# Mutating an antibody Fv against a Priestia transcriptional regulator

The target was a helix-turn-helix transcriptional regulator from Priestia.

Target sequence: MDKFFKDNWLERLEARVKDMSITDLLRIQRTVDKLDLTDFFNITGVARSTVCKIENGKRTMSQLVYQTIVSYLEGNFDEKIKIYKANK

Starting Fv (heavy chain H: and light chain L:, each numbered sequentially): VH: QVQLEQSGAEVKKPGSSVKVSCKASGPSFTSYYISWVRQAPGQGLEWMGRIDPEDGETNYAQKFQGRVTFTADKSTATSYMELRSLKSEDTAVYYCARVPALPVGRSKIVWGLGTTVTVSS VL: DIVMTQSPLSLPVIPGEPASISCRSSQSLVNSEGVYFLDWYLQKPGQSPQLLIYLVALRASGVPDRFSGSGSGTDFTLTISRVEAEDVGVYYCLQSSPNTPNTFGGGTKLEIK

Predicted starting complex, target first:
């Protein structure tokens, strides 16, 4: 139950999270989860090119993509990540 | 789960001021805004504004601009809402809420139980 | 400040039937990132408000999947697929942009019957 935005990572690091972009948070959390762009696509359905553009600072993401990224950051894919990694 | 402790009910005369406190208990006050919302009897919710308790930055609804002041005391994890020049239409329940600063984690919002302020002549 | 208009003001429903609540904004809620910050709250009698939906369609923790949100631009909808007795209360939309003063809708009272 160690979510990026739960009372573990952010509070232990005392990071000033409100100054971080959604793009920064995505890059950090994907790195913590050890997911490459193919892994992330297989788990969330967000295309590799879309993630690449988002992580390189482009602001073309749709509402649905934004919601998916927020959901990922909230830990809602954690069970799917566990299953994916166990079968890889 | 965290709760917000608000100060007790107040009865005020028109023209006076009221200062409501909101003490947050929890691991970090600086990762959140404190928002203030009021509700007059039988009426809907009305957003008053918010404060960043870390640097004291405020954002007020236009209706309250010039009449309301939010402050925060980091050492006690307590935020304050002061409403001046009270009128009978300011009779309401005043809520504080601890709102995550980012849309991520919005489910972790916490509401106070409210403070009743009655303004009568 | 942005005006949020809800309809209907009162919504009597038979348990088990669907319900739908509309929220319209005085201007488009899209921000510079193309994102809409629109939340839904339920206030049960005698209680503080509780968050149901944020970012138009994301359910808050512990909220049943019979609640859903949709919309874009100026028009947003909360849908309850099957109303239960515990759903009684007043529903509010909130324009929740981090960059502007926020604004609640006027409320919709959901009642059984």

Every structure and outcome below was predicted by a model, and none was tested by experiment.

## Variant 1: L:G34->E, L:V35->N, L:A57->S

With L:G34->E, L:V35->N and L:A57->S, the binder was predicted to grip the target far worse. L:V35 in CDR-L1 had rested against target Y66, while L:G34 and L:A57 had only grazed target Q63 and Q67, respectively. The variant could not be placed reliably, so its contacts were unknown. Making a hydrophobic contact polar may have contributed. The starting design remained the current lead.

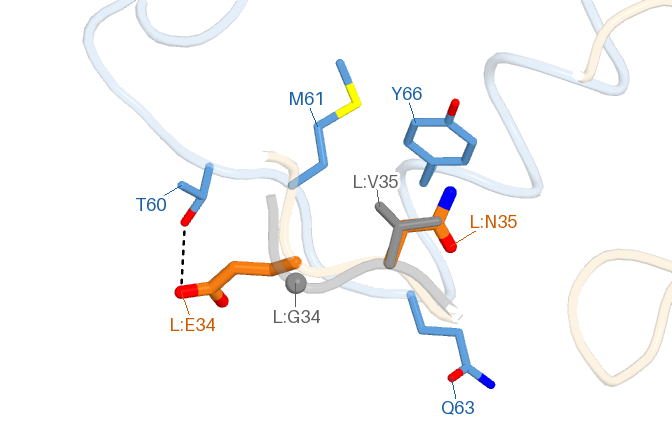
L:G34->E and L:V35->N near target T60, M61, Q63 and Y66, with old side chains gray, new ones orange and target residues blue. Throughout, dashed lines are the polar contacts of just the one model drawn; the text follows the consensus of the predictions, so the two can differ.

## Variant 2: H:S31->N, L:N99->D

When H:S31->N and L:N99->D were introduced into the current lead, predicted binding improved. H:S31 in CDR-H1 had made no lasting contact. The asparagine hydrogen-bonded to the backbone of target A15 and V17 and lay against R16 and V17. An amide reaches farther than a serine hydroxyl and can pair with exposed backbone groups in a loop.

Position L:99 in CDR-L3 had no steady contact before or after, so H:N31 was the likelier contributor, although it was not tested alone. Both mutations were carried forward.

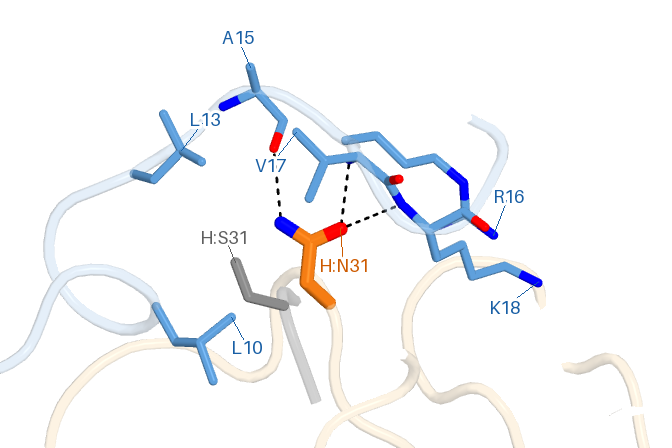
H:S31->N beside target A15, R16, V17 and K18.

## Variant 3: H:D52->Y, H:D55->N, L:Y54->F

Adding H:D52->Y, H:D55->N and L:Y54->F was expected to make binding weaker. In CDR-H2, H:D52 had formed salt bridges with target R16 and K18, and H:D55 with R16. Neither neutral replacement held a contact. Framework residue L:Y54 lost the hydroxyl that had bonded to target E74, and H:N31 lost its backbone hydrogen bonds too. The cost was plausibly shared among these polar interactions. The current lead was kept.

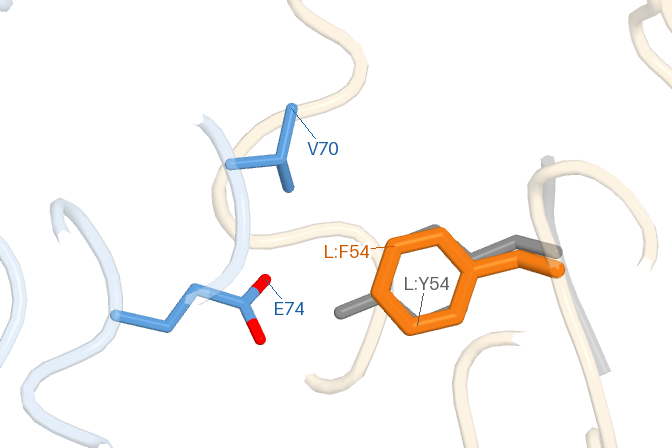
L:Y54->F beside target V70 and E74.

## Variant 4: H:N31->K, L:Y36->W, L:Y54->E

The combination of H:N31->K, L:Y36->W and L:Y54->E could be thought of as a large downgrade to predicted binding. The original residues had hydrogen-bonded to the target's A15 and V17 backbone, Q63 and E74, respectively. No dependable complex emerged. Lysine probably could not reproduce the amide's bonding, and glutamate may have been repelled by target E74. None of the three was retained.

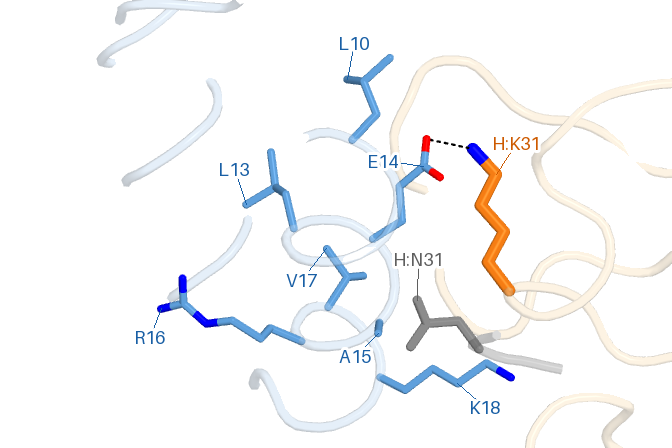
H:N31->K beside target L10 and the loop from L13 to K18.

## Variant 5: H:P103->R, L:Y54->K

In terms of modelled binding, H:P103->R with L:Y54->K was a large step backward from the current lead. H:P103 in CDR-H3 had sat against target Y66, and L:Y54 against target E74. Lysine might in principle pair with that glutamate, but the variant's placement was too uncertain to tell. Trading two rings for flexible, charged side chains may have spoiled the fit along the target helix. Both mutations were dropped.

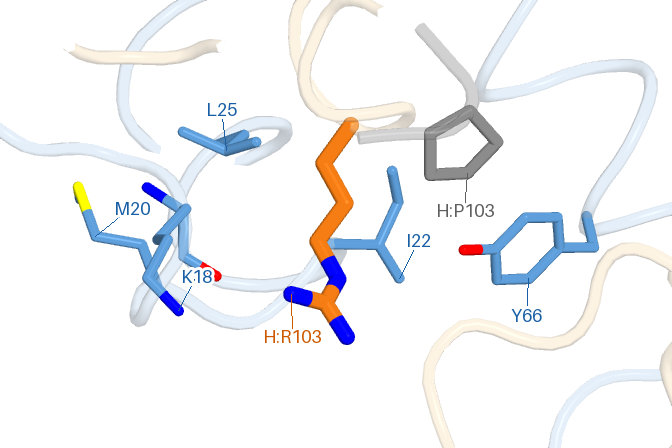
H:P103->R, overlaid on the earlier design's pose, near target I22, L25 and Y66.

## Variant 6: H:P27->N, H:Y32->V, H:V104->W

In this binder, H:P27->N, H:Y32->V and H:V104->W sharply reduced predicted binding. In CDR-H1, H:P27 had touched target E11, while H:Y32 had hydrogen-bonded to it and leaned on target L10. H:V104 in CDR-H3 had nestled among target F5, V70 and L73. Tryptophan may have been too bulky for that hydrophobic patch, though there was no trustworthy structure to confirm it. The current lead stood.

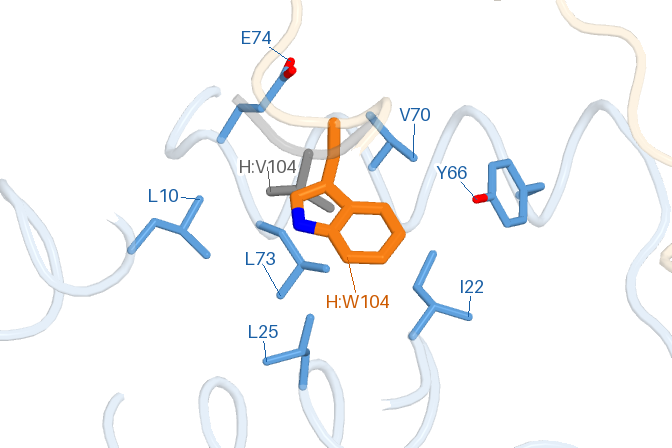
H:V104->W among target L10, I22, L25, Y66, V70, L73 and E74.

## Variant 7: H:P27->T, H:Y32->L, L:V35->I

With H:P27->T, H:Y32->L and L:V35->I, the binder was predicted to grip the target better. Isoleucine, one carbon larger than valine, kept the contact with target Y66 and also reached Q63. H:T27 only brushed target L10 and E11, and H:L32 gave up the tyrosine's contacts.

Meanwhile, H:R98 settled against target L10, and H:L102 exchanged target V17 for F5. Better packing by CDR-L1 and CDR-H3 may have outweighed the CDR-H1 losses, but no single mutation could be credited. All three entered the current lead.

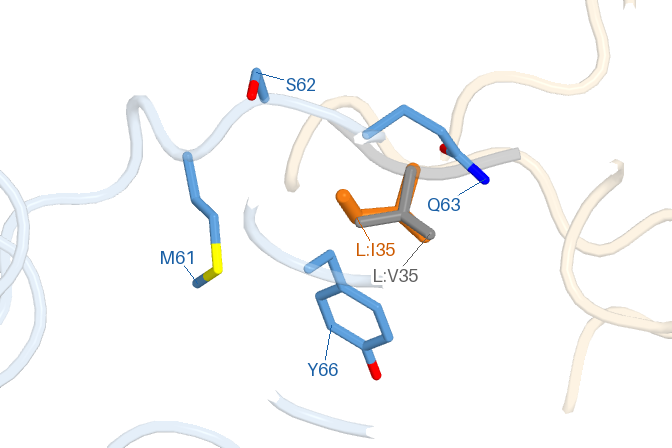
L:V35->I beside target M61, S62, Q63 and Y66.

## Variant 8: H:Y33->I, H:P100->V, L:E33->D

When H:Y33->I, H:P100->V and L:E33->D were introduced, computed binding declined steeply. The hydrogen bond from H:Y33 in CDR-H1 to target K18 disappeared, as did those from H:N31 to the backbone of target A15 and K18. H:V100 kept the proline's contact with target L10 and added W9, while L:33 stayed marginal. New contacts, including a bond from H:S107 to target E74, apparently did not offset the losses along the target loop. The variant was set aside.

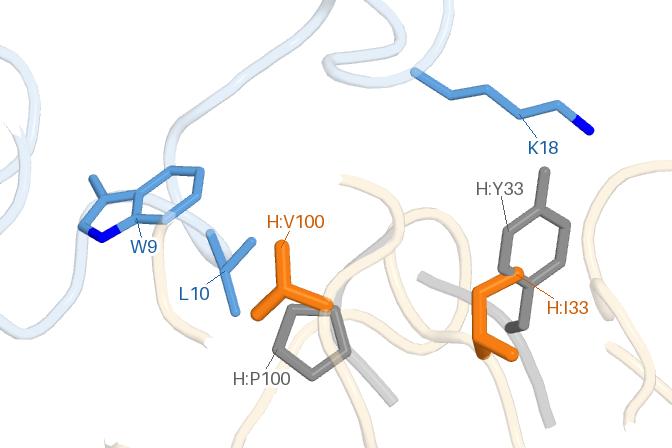
H:P100->V and H:Y33->I near target W9, L10 and K18.

## Variant 9: H:L102->E, L:Y54->F

Adding H:L102->E and L:Y54->F was expected to make binding much weaker. H:L102 in CDR-H3 had lain against target F5 and K18. The model found no convincing arrangement for the variant. Despite the nearby lysine, a carboxylate may have been poorly suited to a site of nonpolar packing, and phenylalanine again lacked the hydroxyl for target E74. The current lead was unchanged.

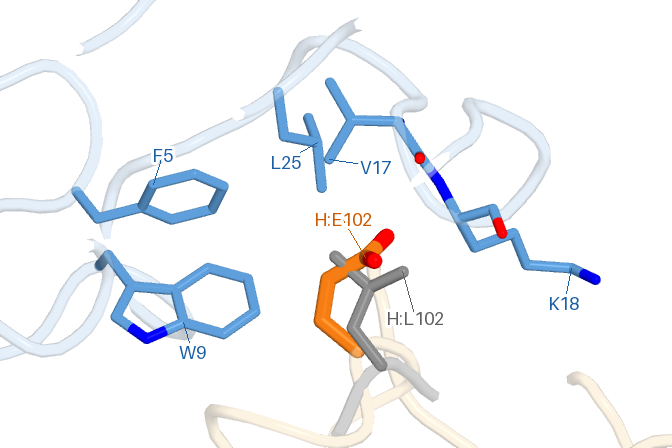
H:L102->E, overlaid on the earlier design's pose, near target F5, W9, V17, K18 and L25.

## Variant 10: H:N31->M, L:Y36->Q, L:F37->S

Together, H:N31->M, L:Y36->Q and L:F37->S amounted to a major downgrade to predicted binding. Methionine touched target F5 and V17 but gave up the asparagine's bonds to the backbone of A15, V17 and K18. H:Y33 also lost its bond to target K18. In CDR-L1, L:Q36 kept the backbone hydrogen bond to target Q63 without the ring's packing, and L:S37 lost a faint contact with target Y66. As in variant 8, a poor result accompanied lost hydrogen bonds to the target loop. Nothing was carried forward.

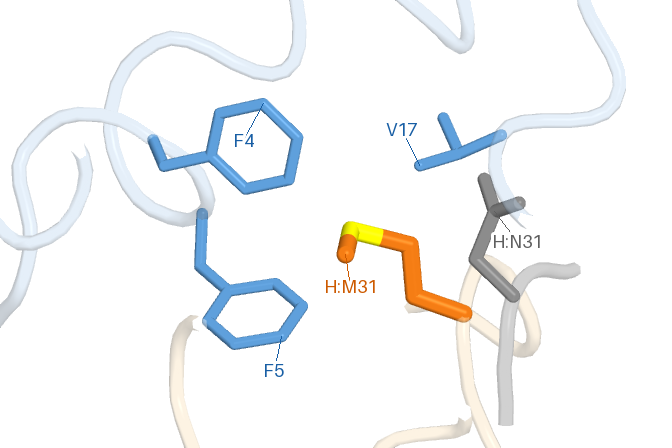
H:N31->M near target F4, F5 and V17, with the old binder overlaid on the new pose.

## Variant 11: H:E57->S, L:E33->D, L:I35->N

In terms of predicted binding, H:E57->S, L:E33->D and L:I35->N were a step backward from the current lead. Position H:57 in CDR-H2 held no contact in either form. L:N35 stayed against target Y66 and hydrogen-bonded to it but no longer reached Q63, while L:D33 moved against the same tyrosine. Although a few contacts formed elsewhere, CDR-H3 lost packing against target L10 and F5, which may have mattered more. The mutations were not kept.

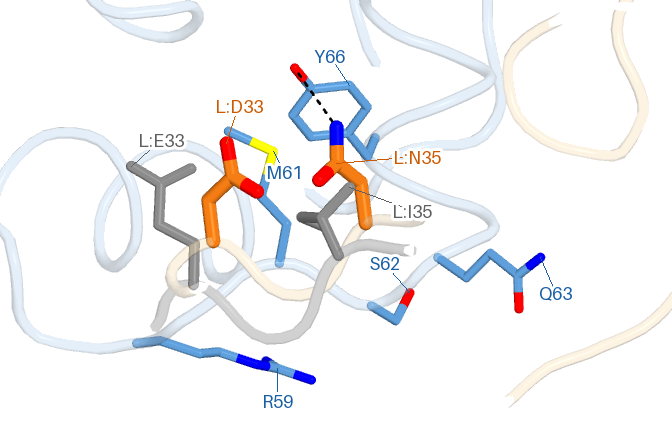
L:I35->N and L:E33->D near target R59, M61, S62, Q63 and Y66.

## Variant 12: L:E33->D, L:I35->N

In this binder, L:E33->D and L:I35->N alone reduced modelled binding, so the previous decline had not required H:E57->S. The pair made the same contacts with target Y66 as before. H:R98 and H:L102 again let go of target L10 and F5, and a backbone hydrogen bond to target Q63 passed from L:Y36 to L:G71. The asparagine's hydrogen bond seemed a poor exchange for isoleucine's packing, though L:D33 could have shared the blame. The current lead was retained.

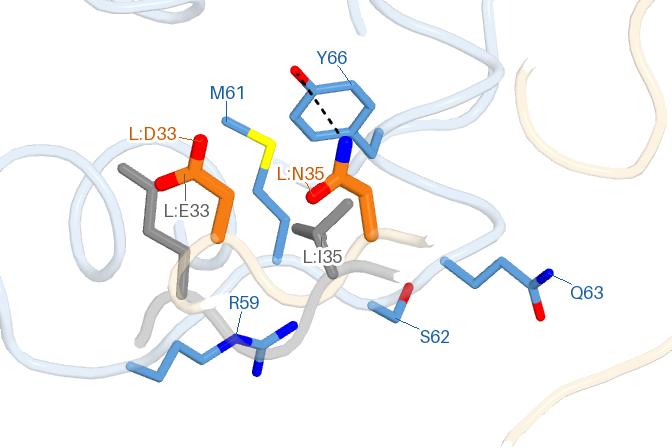
L:I35->N and L:E33->D beside target R59, M61, S62, Q63 and Y66.

## Variant 13: L:F37->Y, L:L55->F

With L:F37->Y and L:L55->F, the binder's predicted grip on the target was far worse. L:Y37 only skimmed target Y66, as the phenylalanine had. L:F55 in CDR-L2 preserved the leucine's backbone hydrogen bonds to target Q63 and Q67 and its packing against Y66 and V70. The heavy chain even gained contacts, so the contacts did not explain the result. Neither mutation was adopted.

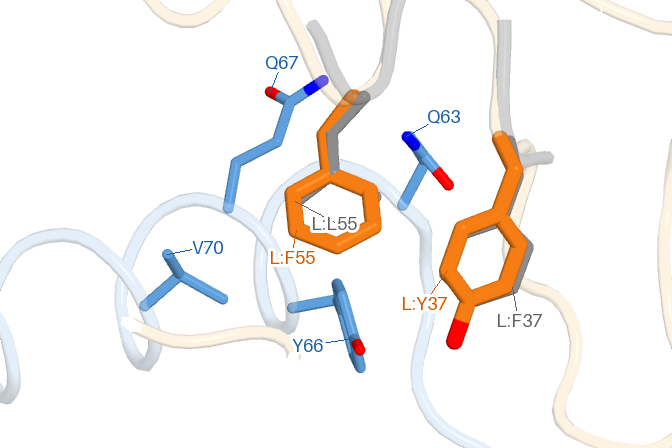
L:L55->F and L:F37->Y beside target Q63, Y66, Q67 and V70.

## Variant 14: H:G26->L, L:L58->P

When H:G26->L and L:L58->P were introduced, predicted binding declined. L:L58 in CDR-L2 had covered target Q67 and V70, whereas proline reached only Q67. In CDR-H1, H:L26 lost the glycine's slight touch on target E11, and H:V2 and H:R98 lost their packing against target E11 and L10, respectively. Thinner packing at either site could have been responsible. The current lead stayed.

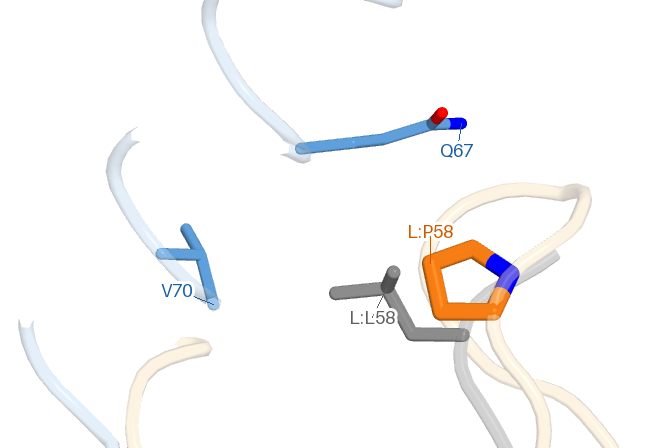
L:L58->P beside target Q67 and V70.

## Variant 15: H:T27->P, L:I35->D

Adding H:T27->P and L:I35->D was expected to weaken binding greatly. H:T27 had been only peripheral to target L10 and E11, while L:I35 had pressed against target Q63 and Y66. The new contacts could not be modelled with confidence. Because earlier leads had tolerated proline at H:27, the charge at L:35 was the more likely cause. Both mutations were discarded.

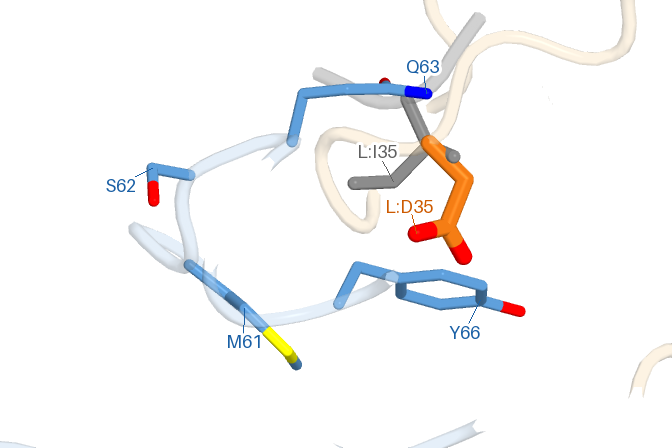
L:I35->D, overlaid on the earlier design's pose, near target M61, S62, Q63 and Y66.

## The final design

Variant 7 was the best overall, with predicted binding far better than that of the starting design. It carried H:P27->T, H:S31->N, H:Y32->L, L:V35->I and L:N99->D, and its interface was modelled with moderate confidence.

Final sequence: VH: QVQLEQSGAEVKKPGSSVKVSCKASGTSFTNLYISWVRQAPGQGLEWMGRIDPEDGETNYAQKFQGRVTFTADKSTATSYMELRSLKSEDTAVYYCARVPALPVGRSKIVWGLGTTVTVSS VL: DIVMTQSPLSLPVIPGEPASISCRSSQSLVNSEGIYFLDWYLQKPGQSPQLLIYLVALRASGVPDRFSGSGSGTDFTLTISRVEAEDVGVYYCLQSSPDTPNTFGGGTKLEIK

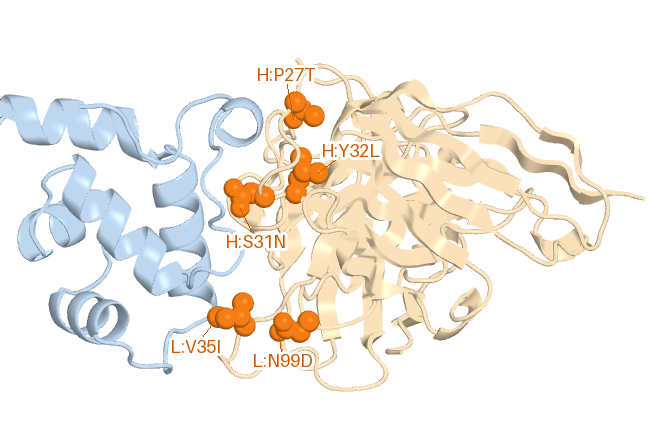
The final complex, with the target pale blue, the binder pale orange and side chains that differ from the start as orange spheres.

## What the predictions favored

Along the target loop from A15 to K18, the predictions favored polar partners: an amide at H:31 for the backbone, tyrosine at H:33 for target K18, and acidic residues at H:52, H:54 and H:55 for target R16. In CDR-H3, they favored nonpolar side chains of modest size, with H:P100, H:L102, H:P103 and H:V104 covering target L10, F5, Y66 and L73.

Along the target helix from Q63 to E74, the preferred light chain offered isoleucine at L:35, leucines at L:55 and L:58, and tyrosines at L:36 and L:54, the latter hydrogen-bonding to target E74.

Because mutations came in groups, the lessons for single positions remained inferences. The predictions argued against replacing H:N31 or L:Y54, neutralizing the CDR-H2 aspartates, putting polar or charged residues at L:35, H:102 or H:103, and placing larger aromatics at H:104 or L:55. Extra contacts were not enough on their own, since several variants gained some and were still predicted to bind worse.